User: The target is a bacterial Fe-S metabolism associated domain-containing protein.

Target sequence: MDLQRLVDTFNFLDSWEDRYRLLIDMGRDLPALPEEARIEANRVDGCTSNVWLETTVSDDTPPRMFFSADSDAFIVKGLVAILLKAYSGKTPQEILDTDIESLFDELGLSQQLTANRRDGFVAMVKQVRNRAQAVRADETEGAPG

Starting minibinder: PSEAELAAFEAMARELAAEVRRELDPGDRKTRQLLSLIRWIRRIAREMPFEELPEMLADTRVRMRGVKRQQ

Predicted complex (target, then binder):
């Protein structure tokens, strides 16, 4: 399901129960994160639940970034699935240009979740953007004149 | 979750449902949707990690406050 269809589906659902079910289903569909990737270096700071985010970078020019993630909280795992749908497969510049806050608002999530969950989503976005900035910086530093 | 954790959760869920009934218009569709959501969370509680259950009720309380502001 692409992002626009996801937005349309969330906004079409009439009840909060249905929206929760969709989040849980999306989280259930995440590929399993290997246990060895559940390490402190991959843990997202600022989340009350445990969230791990692993980044891989392709050898394309410019490189593309791919993300694997997991959480021990079912609703957070659904939020992770949304984030990965928005970011995985993009170049660092495309990630930095993505207006994820607009997506969050379009899904109606800012109005339906506690501050803790919203802050956790923001922390995940920040970590993705920090990884994208680092990859972009290495790209320019690794391209000698 | 343990039986003690489920009993604690049940008490929290009942208090939230009572709060919804006190604070919101019973004739409003969104009031009924909140009560239905609480019942659904109670139904699935045994399948959830215990730590998630209070957060789901907290999310529901955010929704309740939003509904109250619009009534």
């Amino acid at each position: 399901m692409d992002l626009q269809r996801l937005v349309d589906t969330f906004n079409f659902l009439d009840s909060w129960e249905d929206r929760y079910r969709l989040l849980i289903d999306m989280g259930r569909d995440l590929p399993a994160l290997p246990e060895e990737a559940r390490i402190e270096a991959n843990r997202v700071d600022g989340c009350t639940s445990n969230v791990w985010l692993e980044t891989t970078v392709s050898d394309d020019t410019p490189p593309r970034m791919f993300f694997s993630a997991d959480s021990d909280a079912f609703i957070v795992k659904g939020l992770v699935a949304i984030l990965l749908k928005a970011y995985s497969g993009k170049t660092p510049q495309e990630i930095l240009d993505t207006d994820i806050e607009s997506l969050f608002d379009e899904l109606g999530l800012s109005q339906q979740l506690t501050a803790n969950r919203r802050d956790g989503f923001v922390a995940m976005v920040k970590q993705v953007r920090n990884r994208a900035q680092a990859v972009r910086a290495d790209e320019t530093e690794g391209a000698p004149g | 979750p343990s039986e003690a954790e489920l009993a604690a959760f049940e008490a929290m869920a009942r208090e939230l449902a009572a709060e919804v009934r006190r604070e919101l218009d019973p004739g409003d569709r969104k009031t009924r949707q909140l009560l239905s959501l609480i019942r659904w969370i109670r139904r699935i509680a045994r399948e959830m990690p215990f730590e998630e259950l209070p957060e789901m009720l907290a999310d529901t309380r955010v929704r309740m406050r939003g509904v109250k502001r619009q009534q």

All structures and binding effects here are inferred by computation, not measured.

The first candidate is E52P. In binder helix 3, E52 rests against target A73 and hydrogen-bonds to the backbone of F74 and I75. What does proline do?

Expert: It comes out behind in the prediction, with no reliable bound arrangement. Proline cannot supply those side-chain hydrogen bonds, which probably matters. The starting design remains the template, the design each edit builds on.

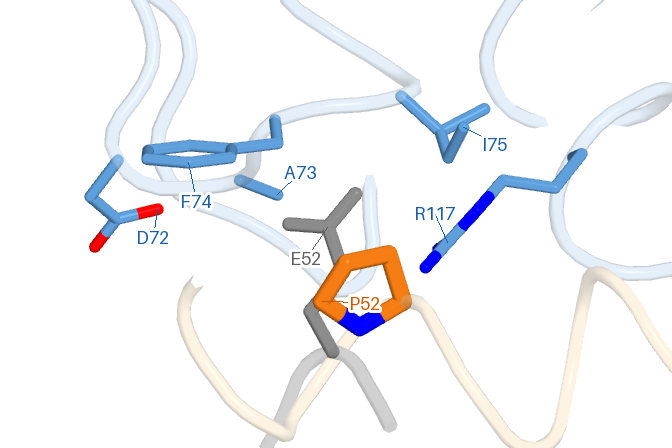
E52P near target A73, F74 and I75, with the old side chain gray, the new one orange and target residues blue. Only one of the repeated predictions is pictured each time, with dashes for its possible hydrogen bonds; the discussion ignores those that don't recur across predictions.

User: What if E52P is paired with A58Y? Binder A58, also in helix 3, only grazes target T114.

Expert: The pair is expected to hurt. Its placement is uncertain, and tyrosine's own effect cannot be separated from proline's.

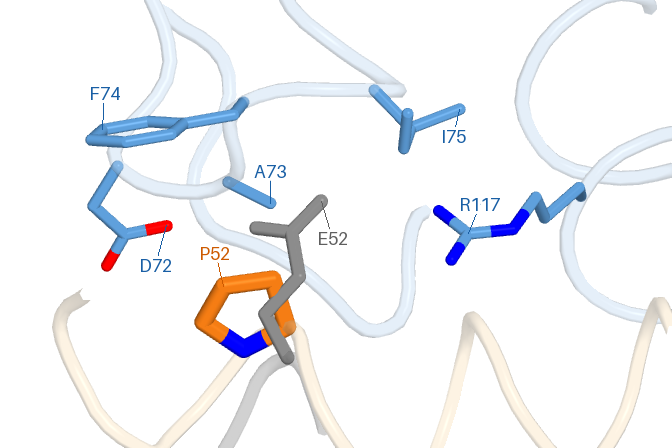
E52P overlaid on the earlier pose, near target A73, F74 and I75.

User: Binder R29, in helix 2, forms a salt bridge with target D14. How does R29Y fare?

Expert: It comes out about level, so the template stays. Tyrosine only brushes target D14 and S15, and binder K30, Q33 and L34 lose their packing against target W16. These contacts seem dispensable.

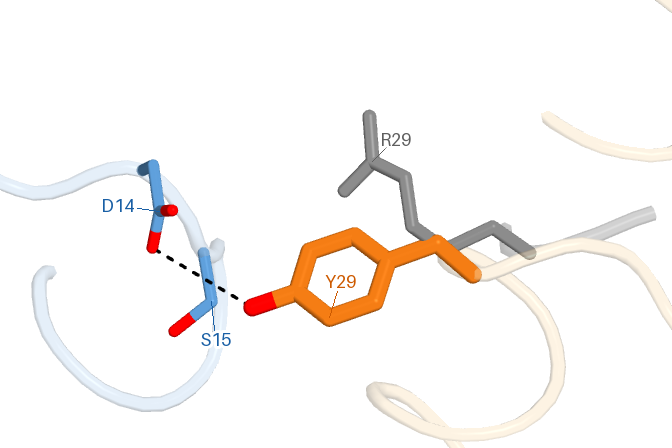
R29Y beside target D14 and S15.

User: And A58P, at the alanine that skims target T114?

Expert: This candidate falls behind in the prediction and has no dependable pose. With so little contact to lose, a proline-distorted helix 3 is the likely cause.

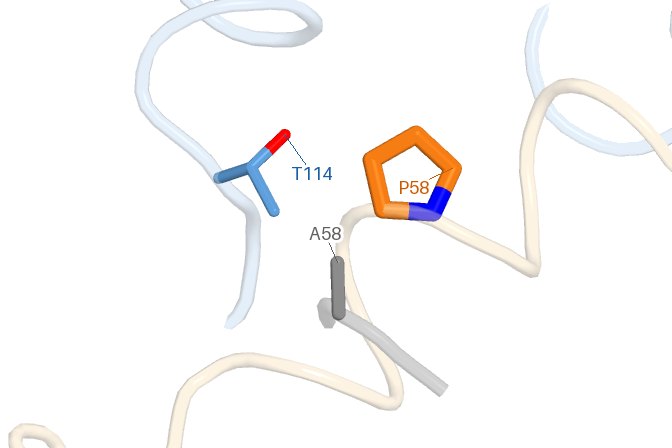
A58P overlaid on the earlier pose, beside target T114.

User: In helix 3, binder D59 hydrogen-bonds to target Y20 and the T114 backbone, lies against L113 and forms a salt bridge with R117. What about D59Y?

Expert: It is expected to hurt. The binder cannot be placed reliably, plausibly because a bulky, neutral ring cannot replace the carboxylate in that polar network.

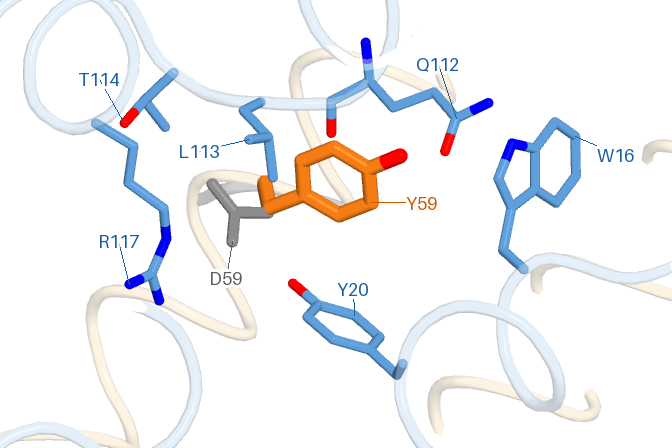
D59Y overlaid on the earlier pose, among target Y20, T114 and R117.

User: Suppose D59A replaces that same aspartate, together with M56R, at a helix 3 methionine touching target Y20?

Expert: The prediction puts the pair behind, without a settled pose. Alanine removes the acid, while arginine adds positive charge near target R117. Either could be responsible.

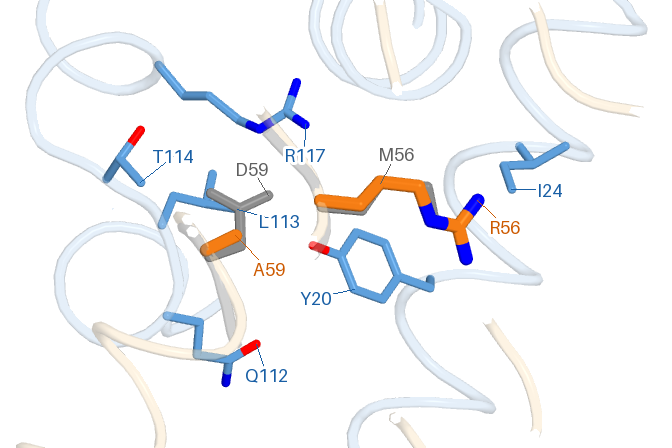
M56R and D59A overlaid on the earlier pose, near target Y20 and R117.

User: Another candidate combines D59E, at that aspartate, with Q33P. In helix 2, binder Q33 hydrogen-bonds to target D14 and touches S15 and W16. What happens?

Expert: It comes out ahead in the prediction and becomes the template. E59 keeps the links to target Y20 and R117 and makes a backbone hydrogen bond with Q112. Binder M48 gains contact with target I24, and binder E55 with target T114 and R117. P33 has no lasting contact, and binder R29, K30 and L34 let go of target D14 and W16. Glutamate's longer reach may suit the site, but this pair alone cannot assign credit.

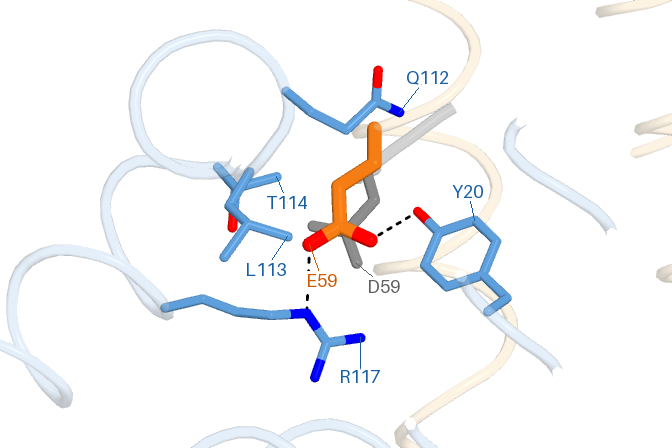
D59E among target Y20, Q112, T114 and R117.

User: Binder loop residue M48 now lies against target I24 and F74. How about M48I?

Expert: That edit is expected to hurt, and no trustworthy pose emerges. Isoleucine is hydrophobic too, but its shorter, branched side chain may not span both partners.

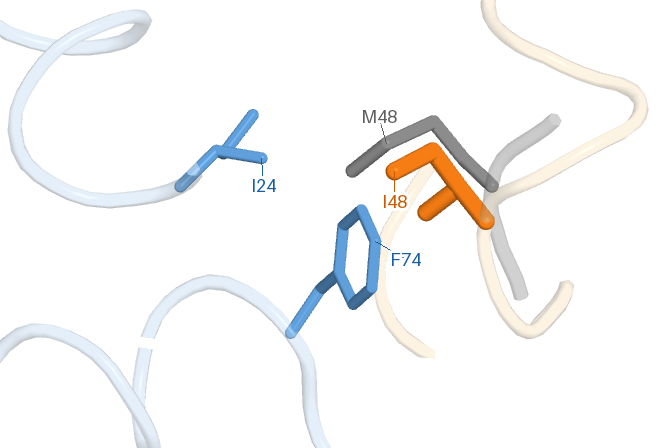
M48I beside target I24 and F74.

User: In this template, binder E52 touches target A73 and I75, bonds to the F74 and I75 backbone, and pairs with R117. What does E52Q do?

Expert: It lands far behind in the prediction, with the complex unresolved. Glutamine is nearly the same size but neutral, which suggests that the charged carboxylate matters.

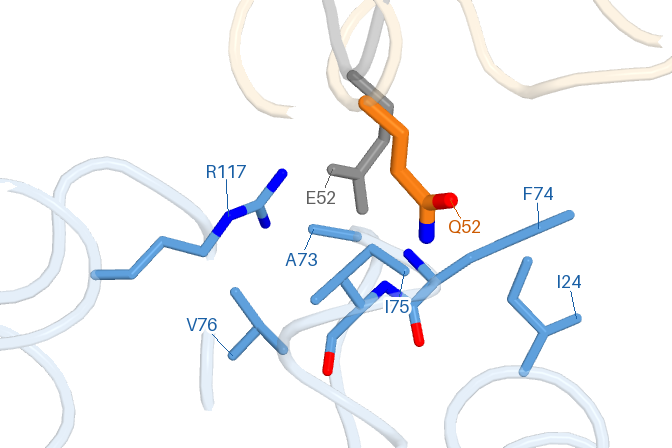
E52Q overlaid on the earlier pose, near target F74, I75 and R117.

User: What about E59P with V62Q? Binder E59 links target Y20, Q112 and R117, while binder V62, further along helix 3, hardly reaches target Q111 and Q112.

Expert: Together they are expected to hurt badly, leaving no credible pose. Proline removes the acid and may kink the helix, though neither edit is tested alone.

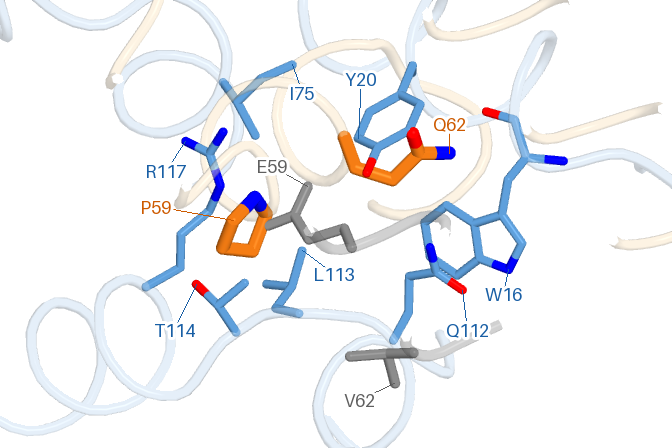
E59P and V62Q overlaid on the earlier pose, near target Y20, Q112 and R117.

User: And E52T, replacing the glutamate that holds target R117 and the F74 and I75 backbone?

Expert: The prediction puts it far behind and offers no firm placement. Threonine is short and uncharged, so it probably cannot serve both sites.

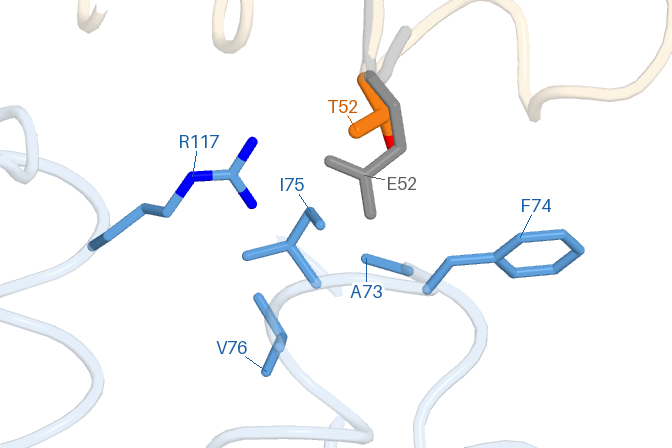
E52T overlaid on the earlier pose, near target F74, I75 and R117.

User: Binder P33 makes no consistent contact with the target. What follows from reverting it with P33Q?

Expert: The reversal is expected to help and is carried forward. Q33 again hydrogen-bonds to the side chain and backbone of target D14, and binder R29 regains its salt bridge there. Removing proline may also steady helix 2. This template differs from the start only by D59E, so that edit earns the credit for the earlier predicted gain.

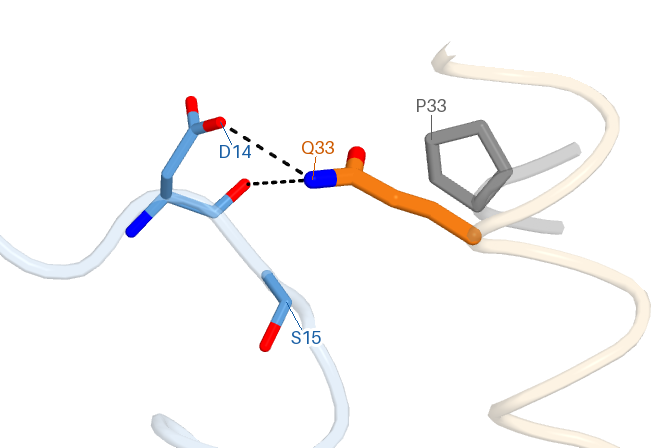
P33Q beside target D14 and S15.

User: Binder P49, in the loop before helix 3, sits against target F74. How does P49F do?

Expert: It comes out far behind in the prediction, with no clear binding mode. Proline may shape the loop, or phenylalanine may crowd the target's ring; there are no contacts to decide between these explanations.

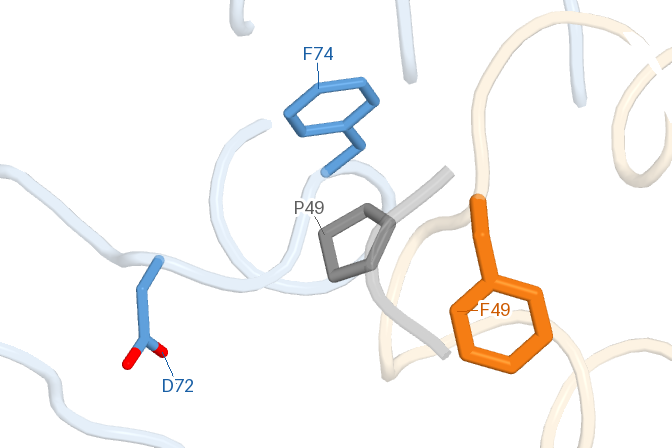
P49F overlaid on the earlier pose, near target D72 and F74.

User: Alongside its polar bonds, binder E52 touches target A73 and I75. What about E52I?

Expert: Isoleucine is expected to hurt greatly, and its pose is uncertain. Hydrophobic contact apparently cannot make up for the hydrogen bonds and salt bridge.

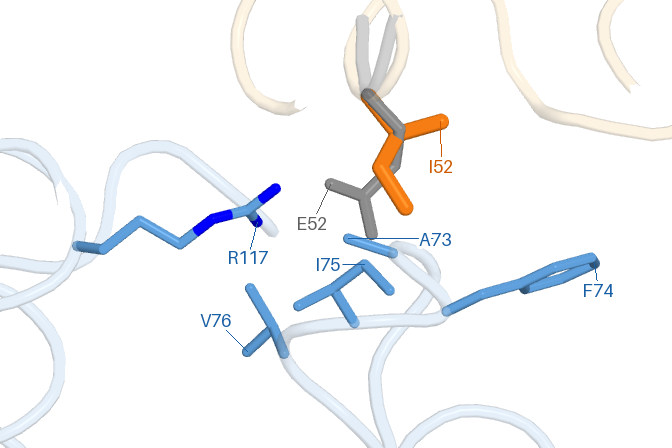
E52I overlaid on the earlier pose, near target A73, I75 and R117.

User: And E52D, at that same glutamate between the target backbone and R117?

Expert: This one comes out ahead in the prediction and becomes the template. D52 keeps the backbone bonds and salt bridge and adds packing against target F74, although binder Q33 loses its bonds to target D14. The shorter acid probably allows a snugger fit.

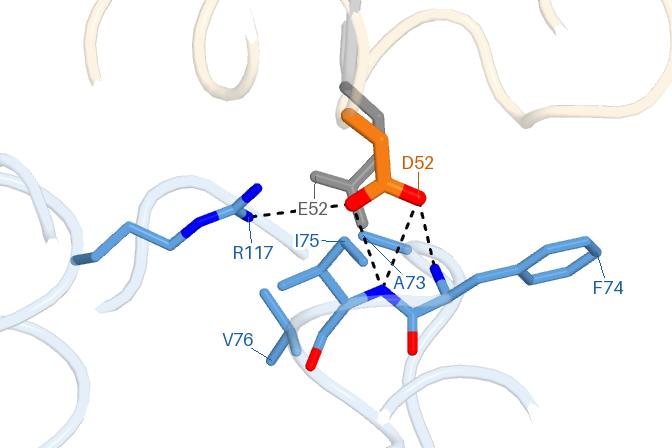
E52D among target A73, F74, I75 and R117.

User: What about V62Q with R63L in helix 3? Binder V62 just brushes target Q111, while binder R63 lies against target W16 and Y20 and hydrogen-bonds to Y20 and Q112.

Expert: The pair is expected to help, and both edits are kept. Q62 hydrogen-bonds to the backbone of target S110 and L113, and L63 nestles against target W16 and Q112. Binder K30 regains target W16, and binder E59 adds contact with target Q112 and a bond to the T114 backbone. The gain could come from glutamine's polar reach, leucine's hydrophobic fit, or both. V62Q's presence here also points to proline as the trouble in its earlier pairing.

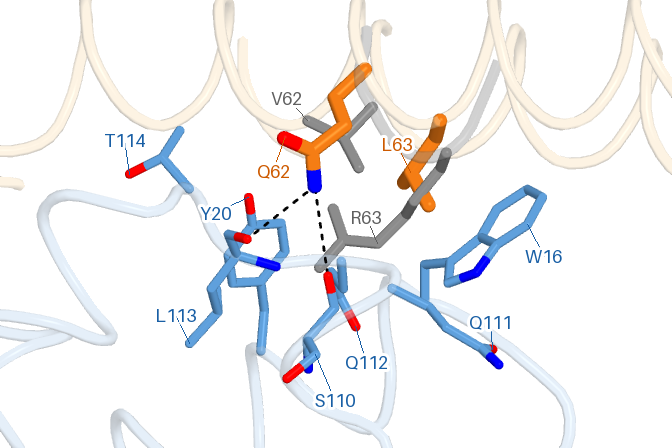
V62Q and R63L near target W16, S110, Q112 and L113.

User: Which design is best overall, and what does this target want from a binder?

Expert: The design carrying E52D, D59E, V62Q and R63L comes out far ahead of the start in the prediction, with a confidently modelled interface.

Its sequence: PSEAELAAFEAMARELAAEVRRELDPGDRKTRQLLSLIRWIRRIAREMPFEDLPEMLAETRQLMRGVKRQQ

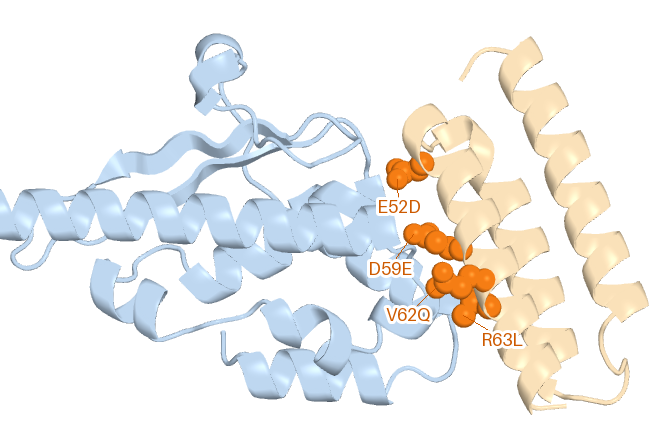
The final complex, with the target pale blue, the binder pale orange and side chains that differ from the start as orange spheres.

The predictions favor two acids on binder helix 3, both paired with target R117. Position 52 does best with aspartate, which bonds to the target's F74 and I75 backbone, and position 59 with glutamate, which reaches target Y20 and T114. Further along, they favor Q62 and L63 as a pair, offering hydrogen bonds to the target backbone and a hydrophobic surface to target W16.

In the binder loop, they favor keeping flexible M48 and compact P49 against target F74. In helix 2, glutamine is preferred to proline at 33, while the R29 salt bridge appears optional. Binder L37, W40 and M56 cover target Y20, but none is edited alone.

The predictions disfavor neutral replacements for either acid, proline in helix 3, and isoleucine at 48 or phenylalanine at 49.